# Substitutions in a nanobody against a putative N-acetyltransferase

The target is a putative N-acetyltransferase from Ripduovirus RP12, possibly just one domain of it: MDIIRLSHEESSGILVQARQFLTGLTHFYPGFDHWFANKVVGSLDSIVLVAMEKNCLAGIALGKVGIEPKLRCVRVHDDLQGSGLGLKLIDRMLSHLESETPHCTVAEEMMHDYSRAFVKRYGFRLSDVTKGEYRQNKLEYHWN

The starting binder is a nanobody (VHH): EVQLVESGGGLVQAGGSLRLSCVASGITEYSVLMAWYRQPPGNERDWVATIFNSKPLYADSVKGRFTVSRDNAKNTLYLQMNSLEPEDTATYYCWDLLYNIWGQGTLVTVSS

Predicted starting complex, target first:
């Protein structure tokens, strides 16, 4: 299992796999494809980490460097949930962001998987909770 | 070991009221966030209400009828449920963000 940072000159093959890996997000966020193309692929401030197993994507982390560093997304293949790969992706992303506590927004469904690690492993601090920011009647947890 | 124990559920007629309690034991510090969820029979667990520090948030379906509050001296989270409807029938669970734990649940049945 190798975690690789994609370059901004990365070939379309791996980026196509990354987009397809995240396709489930379009069910909840209709603007995701446009956002991914413009804010992730087309931005020099973005960091894309992919975890590869035998030429297949096992996980992905998205981040943004800059004045306000961000941990934008962490996704792990369903078959690898609970394997610790999500934590490895976060660890590597924090190193690339050069921040121990980047800003991070987490959907309510994922908080039940990550809240203990955010508090105990990373020392993140909850800064806000909002309703309806991306999805009607759903919570978003804002950290750092 | 931290544990959450819900109580106060029961059978109530539509239009009635219930007050649920969730008592936390074994804690060493108060969580910044606690929440109520509910699982209707045969359905997934749904968010009901959250208290972040002193700020409450409510699902649209319960806003104006339910009130979440807590008493840190008693380590207890409350849910006051007024104007109950048959659609509120569910097992109600409390959740603590700091410890990432759930209670065992308390059943609320609202009859028409």
């Amino acid at each position: 299992m190798d975690i690789i940072r994609l370059s901004h000159e990365e070939s379309s093959g791996i980026l196509v796999q990354a987009r397809q890996f995240l396709t489930g997000l379009t069910h909840f966020y209709p603007g995701f494809d446009h956002w991914f193309a413009n804010k992730v692929v087309g931005s020099l401030d973005s960091i894309v980490l992919v975890a590869m197993e035998k030429n297949c994507l096992a996980g992905i982390a998205l981040g943004k460097v800059g004045i306000e560093p961000k941990l934008r997304c962490v996704r792990v293949h369903d078959d690898l949930q609970g394997s610790g790969l999500g934590l490895k992706l976060i660890d590597r992303m924090l190193s690339h962001l050069e921040s121990e506590t980047p800003h991070c927004t987490v959907a309510e469904e994922m908080m039940h998987d990550y809240s203990r690690a955010f508090v105990k492993r990373y020392g993140f601090r909850l800064s806000d909770v909002t309703k309806g920011e991306y999805r009607q009647n759903k919570l978003e947890y804002h950290w750092n | 070991e931290v544990q959450l124990v819900e109580s106060g559920g029961g059978l109530v007629q539509a239009g009635g009221s219930l007050r649920l309690s969730c008592v936390a034991s074994g804690i060493t510090e108060y969580s910044v966030l606690m929440a109520w969820y509910r699982q209707p029979p045969g359905n997934e667990r749904d968010w009901v209400a959250t208290i972040f520090n002193s700020k409450p948030l409510y699902a649209d379906s319960v806003k104006g009828r339910f009130t979440v509050s807590r008493d840190n001296a008693k380590n207890t989270l409350y849910l006051q449920m007024n104007s109950l409807e048959p659609e509120d029938t569910a097992t109600y669970y409390c959740w603590d963000l700091l410890y990432n734990i759930w209670g065992q649940g308390t059943l609320v049945t609202v009859s028409s």

Numbering is sequential along each chain and follows no antibody scheme. The starting site joins helical His112 of the target to a surface made mostly of strands, including Leu126 to Val129, Lys131, Leu139, Tyr141 and Trp143. The binder's Tyr37, Trp95 and Trp102 gather around the histidine, while its Leu33, Phe52 and Leu97 rest on the neighbouring surface.

All structures and binding effects here come from computer modelling rather than measurement.

## Phe52Tyr/Tyr58Ser

What does Phe52Tyr/Tyr58Ser do to binding?

It leaves predicted binding about the same, and the starting design is kept. In CDR2, Tyr52 covers target Leu126 to Val129 as phenylalanine does, adding a hydrogen bond to the target's Ser127 backbone. Binder position 58 keeps its backbone hydrogen bond to target Lys131, which probably explains why its ring can go.

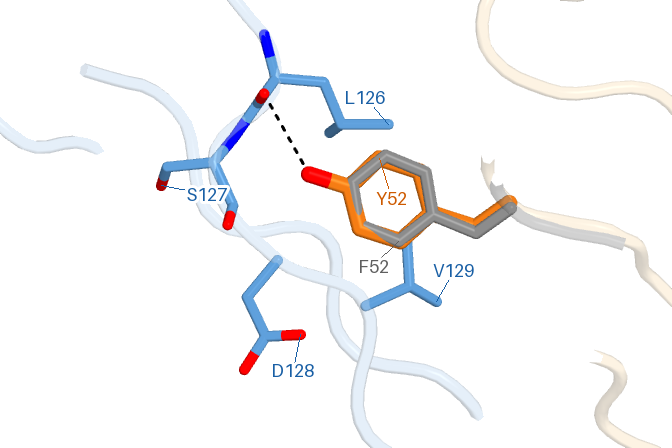
Phe52Tyr beside target Leu126 to Val129, with the old side chain gray, the new one orange and target residues blue. Each close-up shows one of several predicted models, with close polar atoms joined by dashes; the description keeps to bonds found in a majority of the models.

## Phe52Asn/Asn100Tyr

Is Phe52Asn/Asn100Tyr favourable or unfavourable for binding?

It is predicted to be strongly unfavourable and is dropped. Beforehand, binder Phe52 lies against target Leu126 to Val129, and CDR3 Asn100 hydrogen-bonds to the target's His112 backbone. The new design cannot be placed reliably. A small amide may be a poor replacement for the ring, but either substitution could be responsible.

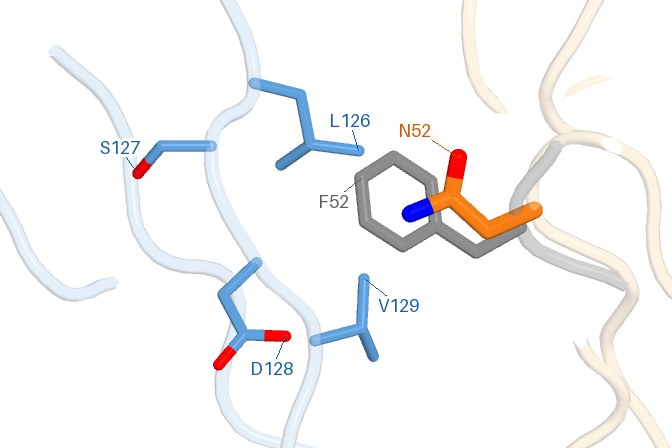
Phe52Asn laid onto the earlier design's pose, beside target Leu126 to Val129.

## Leu98Gln

Can I order Leu98Gln without worrying about losing binding?

Yes, binding is predicted to improve, and this becomes the best design so far. In CDR3, Leu98 only grazes target Val119, whereas Gln98 settles against it. Binder Leu97 also gains a backbone hydrogen bond to target Ser115. The longer, more polar glutamine may help the loop sit against this helix.

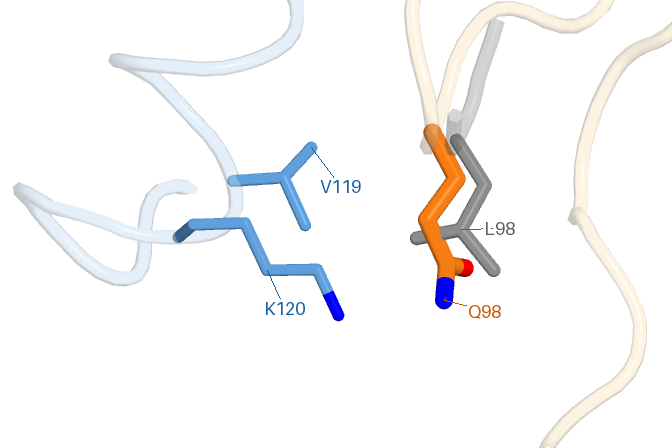
Leu98Gln beside target Val119 and Lys120.

## Leu97Glu

How does Leu97Glu affect binding?

It severely impairs predicted binding and is not kept. CDR3 Leu97 nestles against target Tyr141 and Trp143; with glutamate, no dependable arrangement emerges. The likely cost is placing a charge, which prefers water, against aromatic rings.

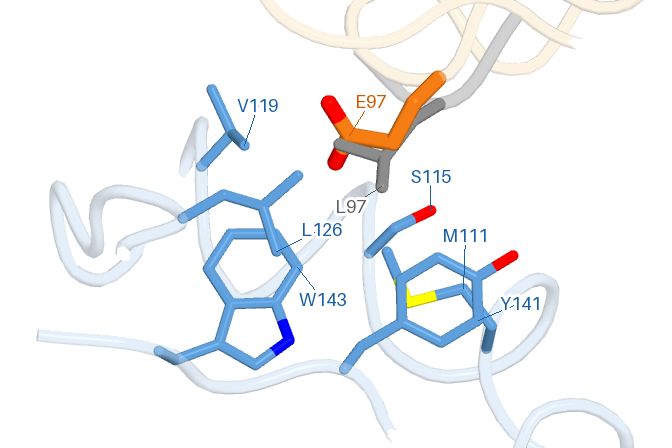
Leu97Glu among target Met111, Ser115, Val119, Leu126, Tyr141 and Trp143.

## Phe52Val/Asn100Ser

Does Phe52Val/Asn100Ser count as favourable or unfavourable?

The prediction is strongly unfavourable, so neither substitution is kept. Valine is hydrophobic but may be too short to span target Leu126 to Val129, and serine may not reach the target's His112 backbone. The modelled placement is too uncertain to check either idea, and the two effects cannot be separated.

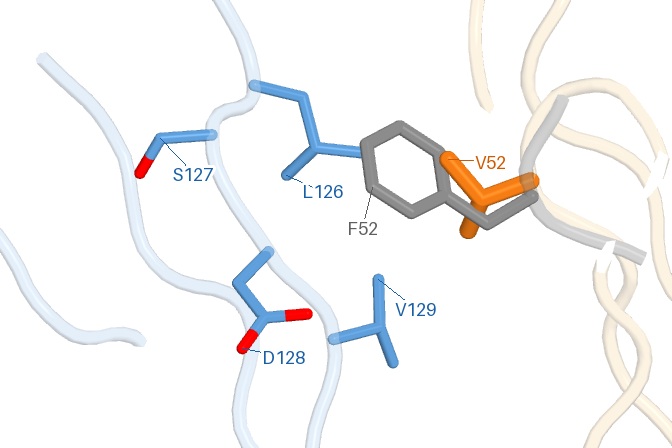
Phe52Val laid onto the earlier design's pose, beside target Leu126 to Val129.

## Leu33Phe

Can I order Leu33Phe and expect to keep binding?

No, predicted binding drops sharply, so leucine stays. In CDR1, Leu33 touches target Leu126 and Tyr141. Phenylalanine keeps both and reaches target Val129, but binder Leu97 loses its backbone hydrogen bond to target Ser115. The rigid ring may fit awkwardly, though these contacts hardly explain so large a drop.

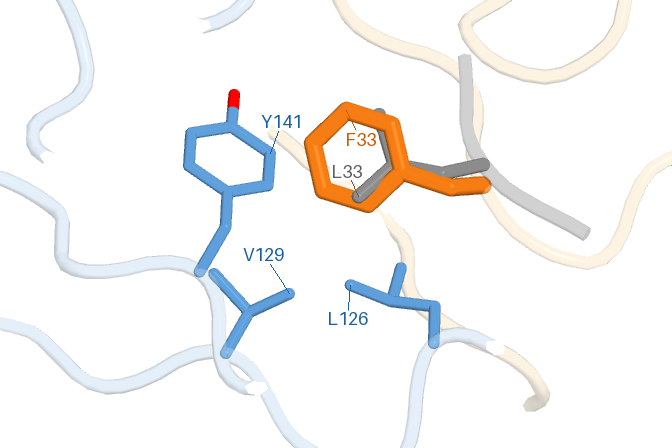
Leu33Phe beside target Leu126, Val129 and Tyr141.

## Leu57Pro/Ala59Gly

What happens to binding with Leu57Pro/Ala59Gly?

Computed binding is about unchanged, and the pair is not carried forward. In CDR2, Leu57 rests on target Val129, and Ala59 brushes target Lys131 and Asn137. Neither replacement holds a lasting contact. The binder also sits differently, so the tie need not mean that these positions are unimportant in the earlier pose.

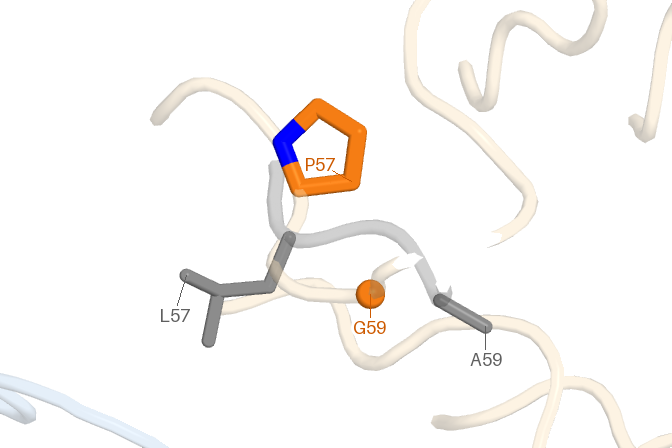
Leu57Pro/Ala59Gly with the old binder laid onto the new pose and no target residue near enough to draw.

## Leu97Trp

Is Leu97Trp favourable or unfavourable for binding?

It is modelled as unfavourable and is set aside. Tryptophan keeps target Trp143 but leaves Tyr141 for the target's Met111, Ser115 and Val119, hydrogen-bonding to the serine. Meanwhile, binder Tyr37 and Asn100 lose their hydrogen bonds to target His112, and Tyr37 its packing there. The bulky indole seems to gain local contacts at its neighbours' expense.

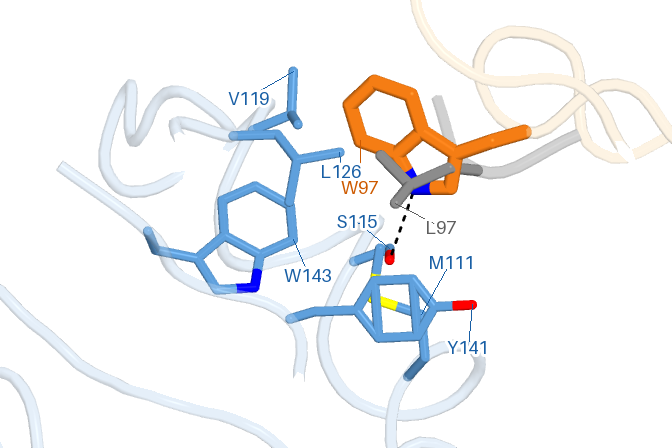
Leu97Trp among target Met111, Ser115, Val119, Leu126, Tyr141 and Trp143.

## Thr50Ala/Leu97Glu

Can I order Thr50Ala/Leu97Glu without putting binding at risk?

No, binding is expected to fall steeply, and the design is dropped. CDR2 Thr50 only skims target Leu139, while binder Leu97 lies against target Tyr141 and Trp143. The new complex is too uncertain to interpret. Leu97Glu alone already causes a large predicted loss, so it probably suffices here, leaving the effect of Thr50Ala unknown.

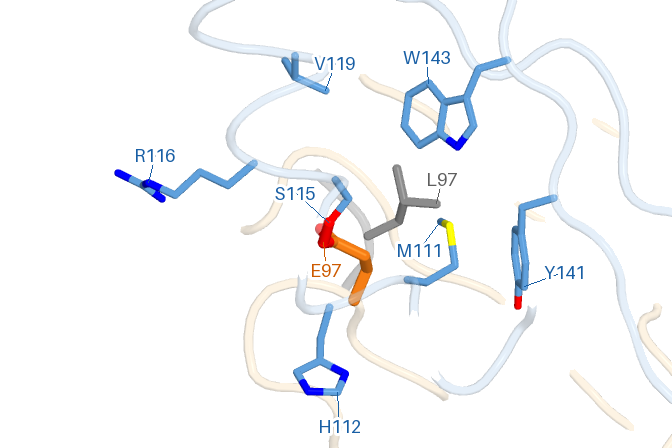
Leu97Glu among target residues including His112, Ser115, Tyr141 and Trp143.

## Leu33Tyr

What does Leu33Tyr do to binding?

It leaves predicted binding roughly level, so leucine stays. Like phenylalanine, tyrosine adds target Val129 to the Leu126 and Tyr141 contacts and costs binder Leu97 its bond to target Ser115. It also hydrogen-bonds to target Tyr141, which may offset the cost of fitting a ring here.

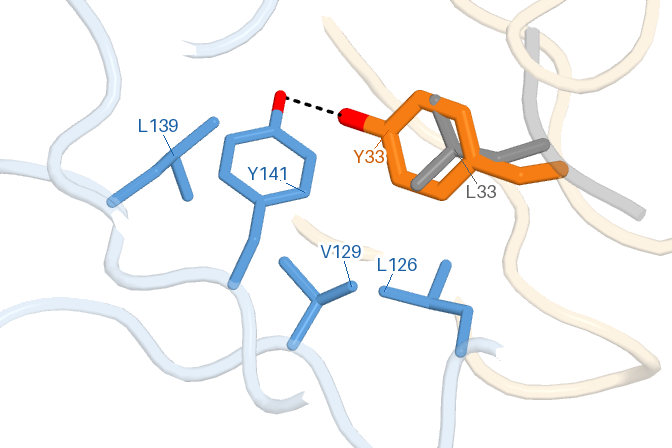
Leu33Tyr beside target Leu126, Val129, Leu139 and Tyr141.

## Lys55Ile

Does Lys55Ile favour or disfavour binding?

It is predicted to disfavour binding and is not kept. In the best design so far, CDR2 Lys55 forms a salt bridge with target Asp128 and a hydrogen bond to the target's Val129 backbone. Isoleucine's side chain can supply neither and finds no stable contact, which likely explains the loss.

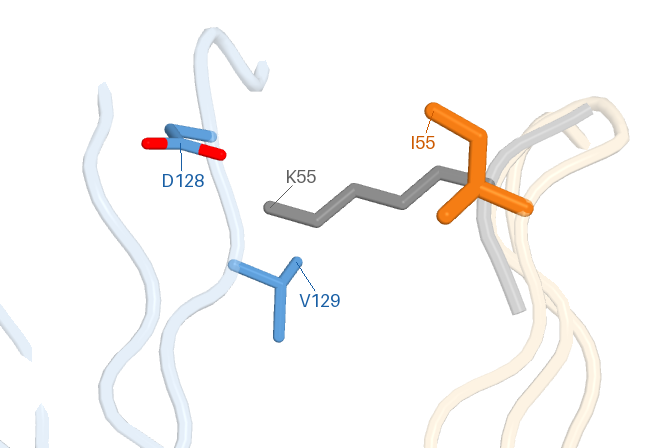
Lys55Ile beside target Asp128 and Val129.

## Val32Pro/Ala59Asp

Can I order Val32Pro/Ala59Asp without worrying about losing binding?

Yes, computed binding improves, and the pair joins Leu98Gln in the best design so far. CDR1 position 32 gives up a faint contact with target Leu126. Binder Asp59 hydrogen-bonds to target Asn137, which alanine only brushes, although binder Leu97 loses its backbone bond to target Ser115. The new bond may help, or proline may stiffen its loop; neither substitution is tested alone.

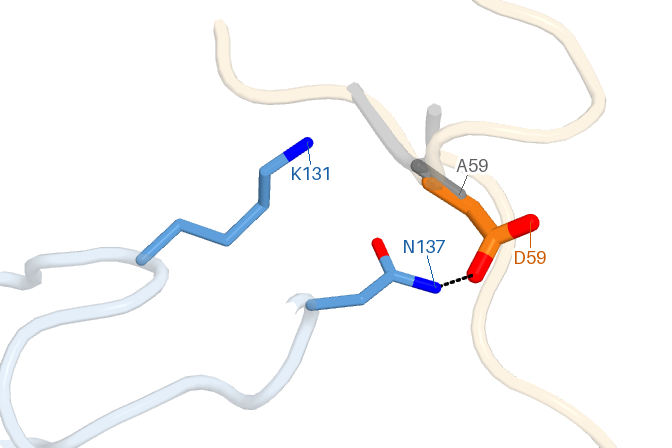
Ala59Asp beside target Lys131 and Asn137.

## Phe52Lys

How does Phe52Lys affect binding?

It greatly impairs predicted binding, so phenylalanine stays. The ring spans target Leu126 to Val129, whereas the lysine design finds no convincing position. Even with target Asp128 nearby, a flexible positive chain apparently cannot replace a flat aromatic face. Ring loss may therefore also explain the earlier designs with asparagine or valine here.

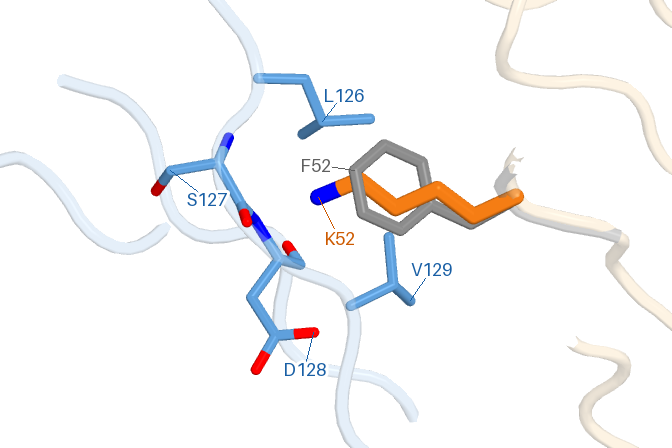
Phe52Lys laid onto the earlier design's pose, beside target Leu126 to Val129.

## Leu33Ile

Is Leu33Ile favourable or unfavourable for binding?

It is predicted to be unfavourable and is dropped. Binder Leu33 now touches target Leu126, Val129 and Tyr141. With isoleucine the binder shifts, and this position meets target Trp143 instead. The two side chains are equal in size, so branching nearer the backbone probably spoils the fit.

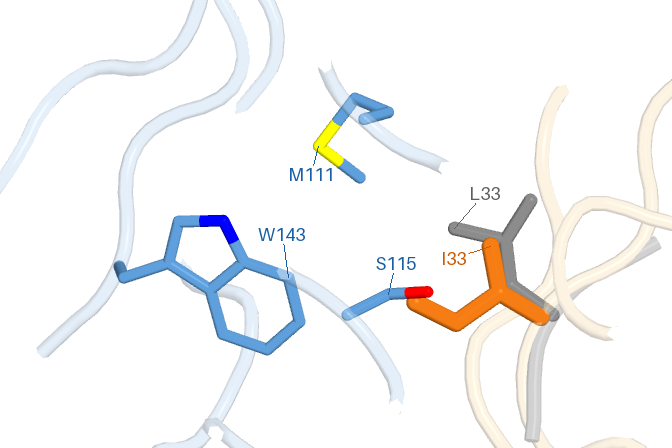
Leu33Ile beside target Met111, Ser115 and Trp143, with the old binder laid onto the new pose.

## Thr50Pro

Can I order Thr50Pro and expect to keep binding?

Yes, modelled binding improves, and the substitution is kept. Proline, like threonine, only skims target Leu139, so the effect looks indirect, perhaps through backbone shape. Framework Trp47 gains packing and a hydrogen bond with target Glu108, though binder Asp46 also nears that like charge. Binder Leu33 leaves target Val129, binder Leu97 leaves target Tyr141, and binder Asn100 loses its bond to target His112. These mixed changes only partly explain the gain.

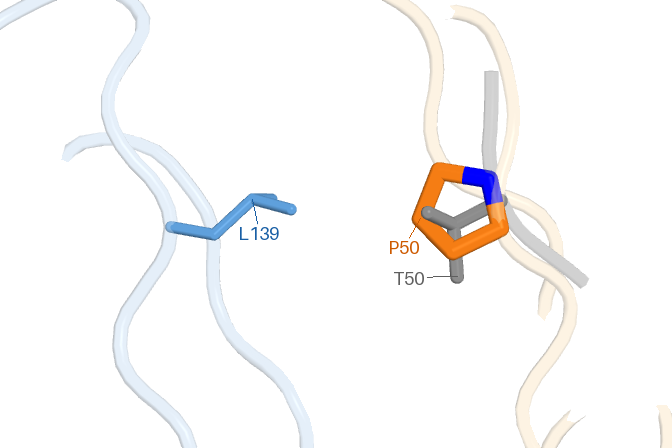
Thr50Pro beside target Leu139.

## Val32Pro/Thr50Pro/Ala59Asp/Leu98Gln

The best design overall has a confidently modelled interface and is predicted to bind far better than the start: EVQLVESGGGLVQAGGSLRLSCVASGITEYSPLMAWYRQPPGNERDWVAPIFNSKPLYDDSVKGRFTVSRDNAKNTLYLQMNSLEPEDTATYYCWDLQYNIWGQGTLVTVSS

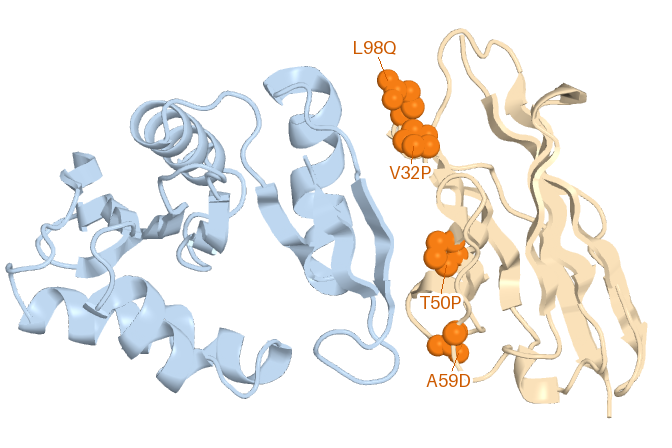
The final complex, with the target pale blue, the binder pale orange and the side chains of Val32Pro/Thr50Pro/Ala59Asp/Leu98Gln as orange spheres.

## What this target wants from a binder

The predictions favour a closely fitted hydrophobic centre. The binder does best with an aromatic ring at 52 over target Leu126 to Val129, leucine at 33 against target Leu126 and Tyr141 (tyrosine is tolerated), and leucine at 97 beside target Trp143. Binder Tyr37, Trp95 and Trp102 surround target His112, though none is varied.

Around this centre, the predictions favour polar partners: binder Lys55 for target Asp128, and binder Gln98 near target Val119 and Lys120. Binder Asp60, also never varied, pairs with target Lys131. Binder Pro50 is favoured, as is Pro32 together with Asp59, whose partner is target Asn137.

They argue against removing the binder's ring at 52, placing negative charge or great bulk at 97, using phenylalanine or isoleucine at 33, and trading the charge at 55 for a hydrophobic side chain.